How does an antibody grip a surface that is both charged and oily? This site on a bacterial DUF4258 domain-containing protein combines an arginine-rich helix, largely hydrophobic strands and a loop bearing histidine, proline and tyrosine rings.

Target: MHCKQIILSRHAVQRMFTRGIPVSEVESVIQQGQMIEDYPDDHPYPSCLLLGESPEIPLHVVVAMDEGDGRCIVVTTYRPSPDQWHLDNKTRKP

Starting antibody Fv: VH: EVQLVQSGAEVKKPGESLKISCKGSGYTSTILQDGWVRQMPGKGLEWMGMINDSNGKKYYSEKFKVQVTISADKSISTAYLQWSSLKASDTAMYYCARADLLDYGIFVYWGQGTLVTVSS VL: DIVMTQTPLSLSVTPGQPASISCRSSQSVLSKFGDNALHWYLQKPGQSPQLLIYEGDLRASGVPDRFSGSGSGTDFTLKISRVEAEDVGVYYCMQALQPPYTFGQGTKVEIK

Co-folded model of the target and the binder:
């Protein structure tokens, strides 16, 4: 994903703190991660779900795109739970 | 320090037009959502609508969709609420509120309010 | 539209005692990422509203820790562990899952 600027929303910062997720890991996922879901109709900007490259320490990052300015806003981030995600961390469980 | 300053109180007659403003200063971000909230005398808060300042996209409550126009001038950090023809039932306090970044309607910043009085 | 219902609409509290305000939504306000789009505002007498709690349980900057939020989906609670004179005003919940955003009716908190 190519972003002119990466911006952390207030609630993303708060959730990163409580979940122990370092900023450097979030930035790595944005640069080198895989888009696994696309949300073109999200309000107020389209967004997507990215998966980090490390299968041993999986990370999901939700990024919104301000298409006008090339800015990427981190909406939220979390470790995918095996209760909600299959082993590949890409497919939701029913 | 972030501040929202609204235009002054207005006394109008039914049928007149009106445009009120909300000017912001002290921001560190340029991704803002400007919302407008009505409070009728002695009543609760009503969300009227909002505008995303980056792409100009607008969202209105159905109640207000044809009653008002919401707009913004990004270059001067100012949002506007406009009526083409006021009614006595438009008498209320009007607040502007701003959400910073994509904080999903988390309105951290509020203007002081603009009292609009419409009487025949 | 998502309807927000607050209970009680009025609350009279002895200083130093706890207070609790309920907010119920007509449909879940839980986002697809597990975050609740439910925020609490306080409007003190003669003032603009101010943010207290966002996303159900996160305190806004400068808000004392005697304020706490809880709940998920459709049922939310704002608690004040020890009410002080400066806490007087009208408390509103608001959903921001989807436009149009909607407020509850408000809960007036007074000191008796």
């Amino acid at each position: 994903m190519h972003c002119k600027q990466i911006i952390l929303s207030r609630h993303a910062v708060q959730r990163m703190f409580t979940r122990g997720i370092p900023v450097s890991e979030v930035e790595s996922v944005i640069q080198q991660g895989q888009m696994i879901e696309d949300y073109p109709d999200d309000h107020p900007y389209p967004s997507c779900l990215l998966l980090g490259e490390s299968p041993e320490i999986p990370l999901h990052v939700v990024v919104a795109m301000d298409e006008g300015d090339g800015r990427c806003i981190v909406v939220t981030t979390y470790r995918p739970s095996p209760d909600q995600w299959h082993l590949d961390n890409k497919t939701r469980k029913p | 320090e972030v501040q929202l300053v609204q235009s002054g109180a207005e006394v109008k007659k039914p049928g007149e037009s009106l445009k009120i403003s909300c000017k912001g200063s002290g921001y560190t971000s340029t991704i803002l959502q400007d919302g407008w909230v009505r409070q009728m005398p002695g009543k609760g808060l009503e969300w009227m609508g909002m505008i995303n300042d980056s792409n100009g996209k607008k969202y209105y409550s159905e109640k207000f969709k044809v009653q008002v126009t919401i707009s913004a001038d990004k270059s001067i950090s100012t949002a506007y609420l406009q009526w083409s023809s006021l009614k006595a039932s438009d008498t209320a306090m009007y607040y502007c509120a701003r959400a910073d970044l994509l904080d999903y309607g988390i309105f951290v910043y509020w203007g002081q309010g603009t009292l609009v009085t419409v009487s025949s | 539209d998502i309807v927000m219902t607050q209970t009680p609409l009025s609350l009279s509290v002895t200083p130093g005692q706890p207070a609790s305000i309920s907010c119920r939504s007509s449909q879940s306000v839980l986002s697809k990422f597990g975050d609740n789009a439910l925020h609490w505002y306080l409007q003190k007498p003669g003032q603009s509203p101010q943010l207290l709690i966002y996303e159900g349980d996160l305190r806004a900057s400068g808000v004392p820790d005697r304020f706490s939020g809880s709940g998920s989906g459709t049922d939310f609670t704002l608690k004040i562990s020890r009410v002080e004179a400066e806490d007087v005003g009208v408390y509103y919940c608001m959903q921001a899952l989807q436009p149009p955003y909607t407020f509850g009716q408000g809960t007036k908190v007074e000191i008796k």

Structures and outcomes alike are computed predictions, with nothing measured in a laboratory. Numbering is sequential along each chain. Antibody residues are marked heavy or light, and unmarked residues belong to the target.

## Trial 1

Problem: Light Glu55 hydrogen-bonds to His11 and pairs with Arg15, while heavy Met50 grazes His43 and heavy Tyr109 grazes Arg10. What do heavy M50L, heavy Y109W and light E55S do?

Solution: They are predicted to be tolerated, and the start remains the running best. Neither new heavy residue holds a contact, and light Ser55 loses both bonds, suggesting that these are dispensable here.

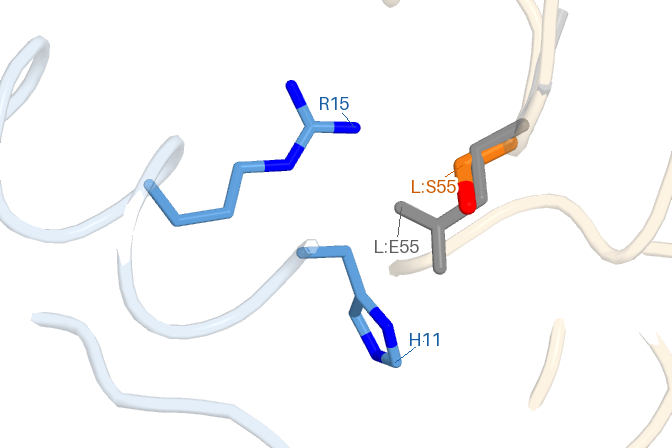
Light E55S beside His11 and Arg15, with the old side chain gray, the new one orange and target residues blue. The close-ups each come from a single predicted structure, whose polar contacts are dashed; some don't hold up in repeat predictions, and the text doesn't count them.

## Trial 2

Problem: Heavy Ser54 touches Tyr45 and hydrogen-bonds to Asp66, light Leu58 rests on Gln14 and Arg15, and light Tyr101 bonds to His43. How do heavy S54D, light L58I and light Y101N fare?

Solution: Predicted affinity holds level, and the edits are dropped. Heavy Asp54 pairs with Arg71 but sits near the like-charged Asp66, while both light positions lose contact. Gains and losses may cancel.

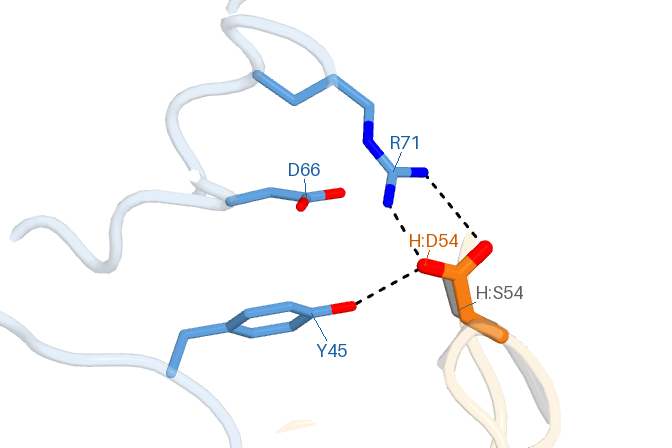
Heavy S54D near Tyr45, Asp66 and Arg71, with the old binder laid onto the new pose.

## Trial 3

Problem: Heavy Thr30 grazes Arg71, heavy Asn52 bonds to Tyr45, heavy Asn55 skims Pro44 and Tyr45, and heavy Tyr104 meets Val75. What follows from heavy T30W, N52W, N55M and Y104S?

Solution: The set is predicted to be tolerated but is not kept. In a shifted pose, heavy Trp30 reaches Ile7, heavy Trp52 and heavy Met55 cover Pro44, and heavy Ser104 sits free. New packing perhaps offsets lost hydrogen bonds.

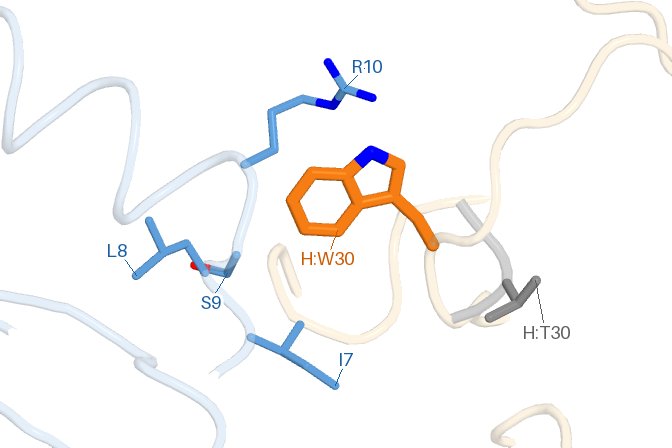
Heavy T30W near Ile7 through Arg10, with the old binder laid onto the new pose.

## Trial 4

Problem: Heavy Leu101 touches Ile7, heavy Leu102 covers Pro44, Tyr45 and Ile73, heavy Asp103 pairs with Arg10, and light Tyr54 lies against Arg10 and His11. What about heavy L101W, L102V and D103L with light Y54R?

Solution: Predicted affinity hardly moves, so the start stays. Heavy Trp101 spans Ser9 to His11, heavy Val102 and heavy Leu103 reach Val75, and light Arg54 bonds to Gln14. These contacts may compensate for the lost salt bridge.

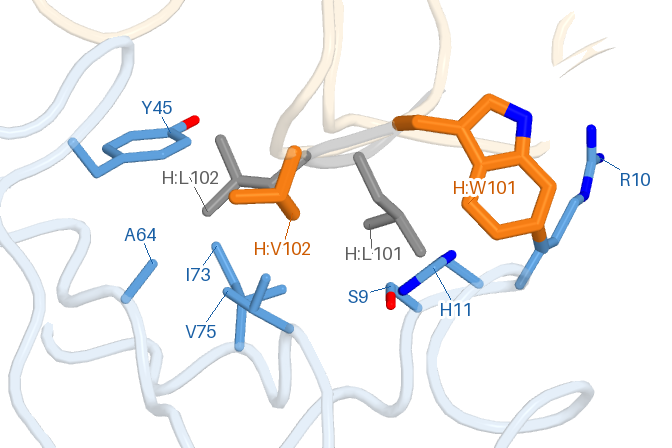
Heavy L102V and L101W among Ser9, Arg10, His11, Tyr45, Ile73 and Val75.

## Trial 5

Problem: Heavy Asn52 bonds to Tyr45, heavy Leu101 touches Ile7, light Lys32 meets Tyr39 and Asp42, and light Phe33 covers Tyr39, Val62 and Thr76. What do heavy N52Y and L101F with light K32R and F33N bring?

Solution: Predicted affinity rises, giving a new running best. Heavy Tyr52 bonds to His43 and rests on Pro44, while heavy Phe101 covers Pro44, Tyr45 and Ile73. Light Arg32 adds a backbone hydrogen bond with Arg92, and light Asn33 retains only Thr76. Aromatic packing around the loop may help, though no edit is isolated.

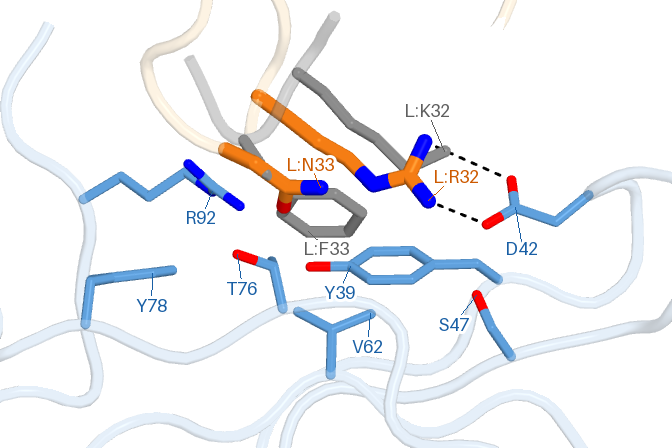
Light K32R and F33N among Tyr39, Asp42, Val62, Thr76 and Arg92.

## Trial 6

Problem: Heavy Asp100 only brushes Arg10. Does lengthening it through heavy D100E matter?

Solution: The edit is predicted to be advantageous and is kept. Heavy Glu100 has no lasting target contact, but heavy Phe101 moves from Pro44 and Ile73 to Ile7 and Ser9. The contacts offer no clear explanation, and the effect may be indirect.

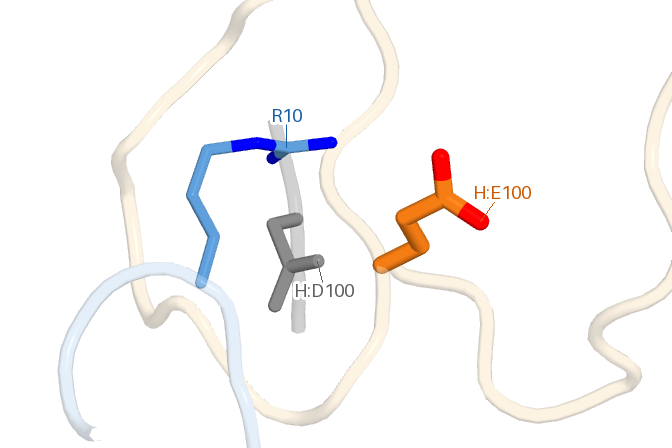
Heavy D100E near Arg10.

## Trial 7

Problem: Heavy Tyr59 now scarcely reaches His43. What does heavy Y59W do?

Solution: Predicted affinity rises, and the edit carries forward. Heavy Trp59 lies against His43, probably because its larger ring system spans the gap.

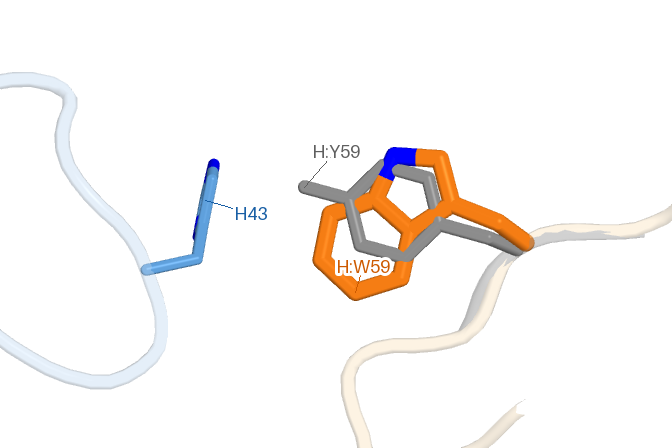
Heavy Y59W beside His43.

## Trial 8

Problem: Heavy Ile31 covers Tyr45, Arg71 and Ile73, and heavy Asp103 now bonds to Ser9 and His11. Light Asp35 engages Arg19 and Thr76, while light Leu58 skims the helix. How do heavy I31L and D103S with light D35E and L58Y fare?

Solution: They are predicted to be severely damaging and are discarded. Both new light residues engage Arg15, but heavy Leu31 keeps only Ile73 and heavy Ser103 loses both hydrogen bonds. The heavy-chain losses probably dominate.

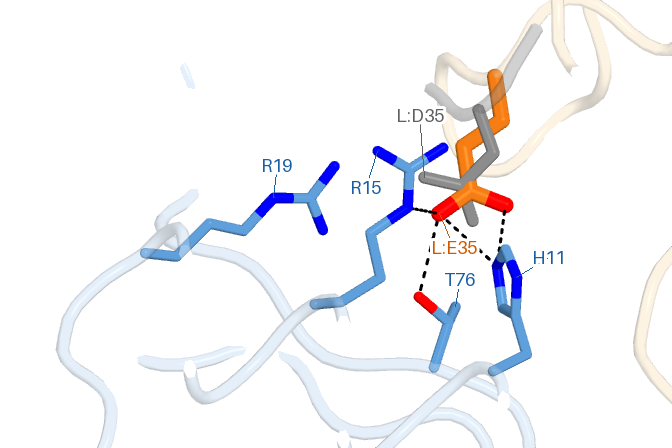
Light D35E among His11, Arg15, Arg19 and Thr76.

## Trial 9

Problem: Light Asp35 pairs with Arg19 and bonds to Thr76, whereas light Ala60 has no stable partner. What happens with light D35E and A60E?

Solution: The pair is predicted to be advantageous and joins the running best. Light Glu35 bridges Arg15 and Arg19, while light Glu60 pairs with Arg10 and bonds to His11. Long acidic side chains seem to suit this positive helix.

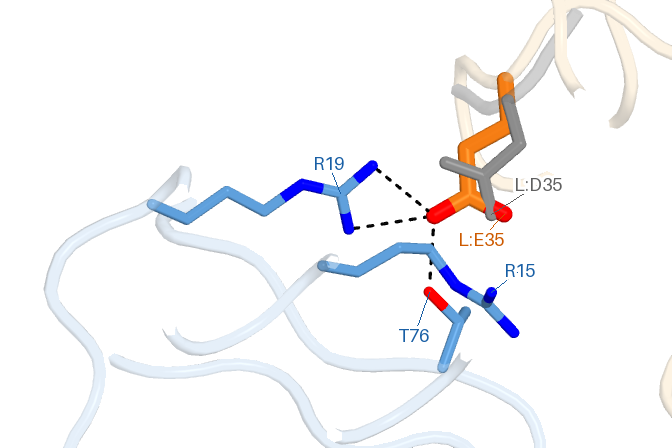
Light D35E beside Arg15, Arg19 and Thr76.

## Trial 10

Problem: Heavy Tyr52 rests on His43 and Pro44, and light Glu35 engages Arg15, Arg19 and Thr76. What if heavy Y52N and light E35D restore the starting residues?

Solution: Predicted affinity falls sharply, so neither is kept. Heavy Asn52 merely grazes Pro44, light Asp35 misses Arg15, and heavy Trp59 leaves His43. Both replacements may lack the reach.

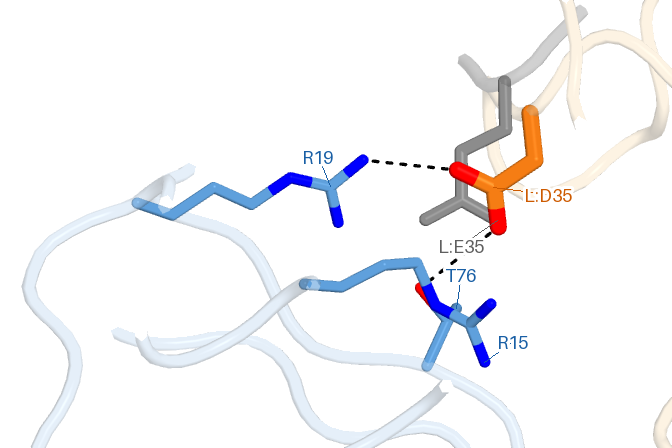
Light E35D beside Arg15, Arg19 and Thr76.

## Trial 11

Problem: With heavy Tyr52 against His43 and Pro44, what does heavy Y52Q do alone?

Solution: It is predicted to be strongly damaging, and tyrosine stays. Heavy Gln52 only skims Pro44, and heavy Asn55 loses its bond to that residue's backbone. The tyrosine ring probably both packs against the loop and steadies its neighbors.

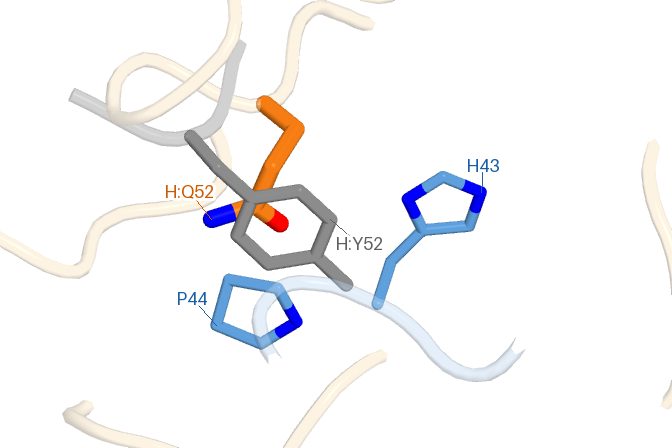
Heavy Y52Q beside His43 and Pro44.

## Trial 12

Problem: Heavy Ser54 brushes Pro44 and Tyr45, heavy Val108 brushes Arg10 and His11, and light Leu58 rests on Arg15. What comes of heavy S54V, heavy V108A and light L58Y?

Solution: Predicted affinity rises, and all three carry forward. Heavy Val54 settles against Pro44 and Tyr45, and light Tyr58 adds Thr18. Heavy Ala108 stays peripheral, while heavy Tyr109 gains a bond to Arg10. Fuller packing is a plausible cause.

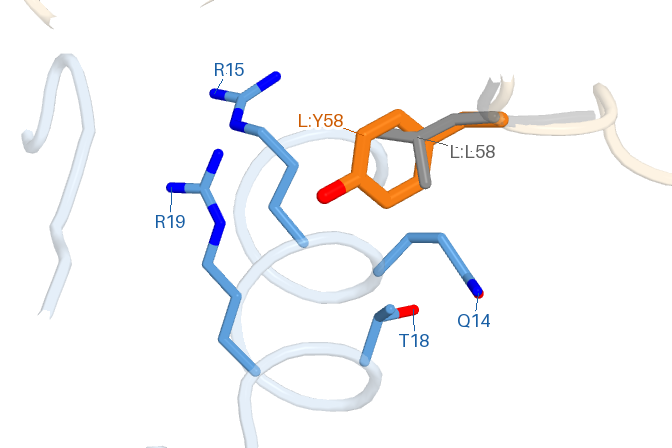
Light L58Y along Gln14, Arg15, Thr18 and Arg19.

## Trial 13

Problem: Heavy Tyr52 meets His43 and Pro44, heavy Leu102 covers Pro44, Ile73 and Val75, heavy Asp103 bonds to Ser9 and His11, and light Tyr54 touches His11 and Gln14. What about heavy Y52H, L102I and D103L with light Y54A?

Solution: Predicted affinity falls steeply, leaving the running best unchanged. Heavy His52 keeps both contacts, but heavy Ile102 loses Pro44, heavy Leu103 trades its bonds for Val75, and light Ala54 sits free. A looser hold around His11 may be responsible, although heavy D103L is tolerated in the different setting of trial 4.

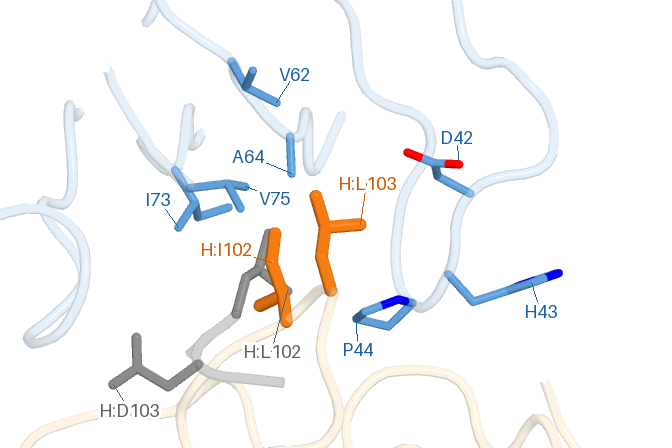
Heavy L102I and D103L among His43, Pro44, Ile73 and Val75.

## Trial 14

Problem: Heavy Tyr52 and heavy Val54 together cover His43 through Tyr45, heavy Tyr104 bonds to the His43 backbone, and light Glu35 bridges Arg15 and Arg19. How do heavy Y52W, V54F and Y104Q with light E35Y fare?

Solution: This set is predicted to be highly damaging and is dropped. Heavy Phe54 preserves its packing, but heavy Trp52 loses His43, heavy Gln104 loses the backbone bond, and light Tyr35 disengages. The missing salt bridges likely contribute.

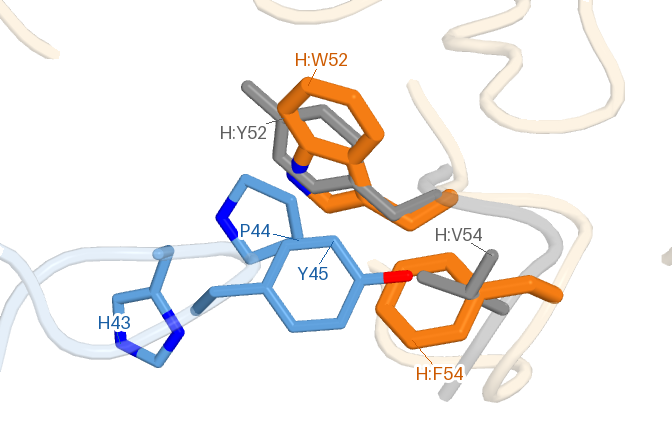
Heavy V54F and Y52W beside His43, Pro44 and Tyr45.

## Trial 15

Problem: Heavy Lys57 touches His43, heavy Ala108 skims Arg10 and His11, heavy Tyr109 bonds to Arg10, and light Glu60 engages Arg10 and His11. What do heavy K57Q, A108Y and Y109W with light E60Q do?

Solution: Predicted affinity falls a long way, and none is kept. Heavy Gln57 bonds to His43 and heavy Tyr108 leans on Arg10, but heavy Trp109 and light Gln60 lose their polar links. Packing apparently cannot replace those bonds to Arg10 here.

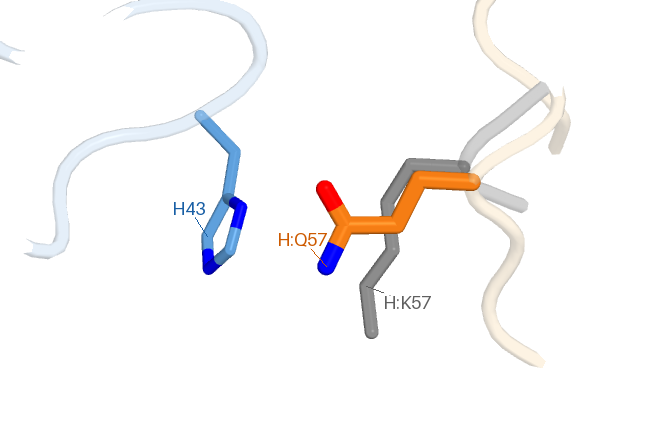
Heavy K57Q beside His43.

## What does this target want?

The overall best comes from trial 12, with a confidently modelled interface and predicted affinity far above the start. It carries heavy N52Y, S54V, Y59W, D100E, L101F and V108A, plus light K32R, F33N, D35E, L58Y and A60E.

Final design: VH: EVQLVQSGAEVKKPGESLKISCKGSGYTSTILQDGWVRQMPGKGLEWMGMIYDVNGKKWYSEKFKVQVTISADKSISTAYLQWSSLKASDTAMYYCARAEFLDYGIFAYWGQGTLVTVSS VL: DIVMTQTPLSLSVTPGQPASISCRSSQSVLSRNGENALHWYLQKPGQSPQLLIYEGDYRESGVPDRFSGSGSGTDFTLKISRVEAEDVGVYYCMQALQPPYTFGQGTKVEIK

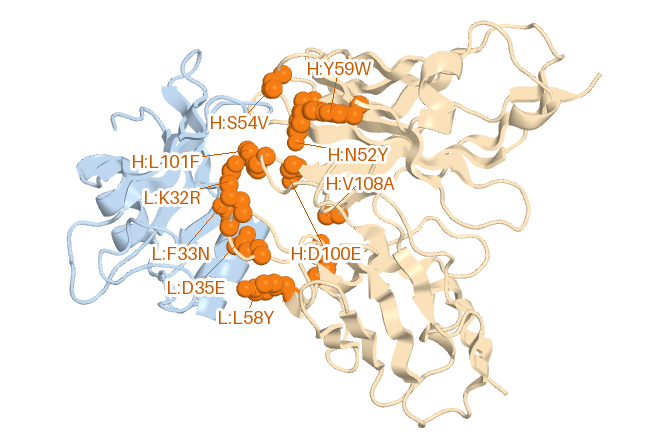
The final complex, with the target pale blue, the binder pale orange and side chains that differ from the start as orange spheres.

At the His43 to Tyr45 loop, the predictions favor the rings of heavy Tyr52 and heavy Trp59, each supported by a single edit. Heavy Glu100 has similar support, though its role is unclear.

Along the helix, they favor long acids: light Glu35 for Arg15 and Arg19, and light Glu60 for Arg10. They also favor hydrophobic side chains at heavy 31, 54, 101 and 102 against the loop and strands, light Arg32 opposite Asp42, and light Tyr58 over Arg15. These preferences rest on grouped edits and are less certain individually.

The predictions argue against replacing heavy Tyr52 with an amide, removing the charge at light 35 or 60, or giving up the hydrogen bonds from heavy Asp103 to Ser9 and His11 once they have formed.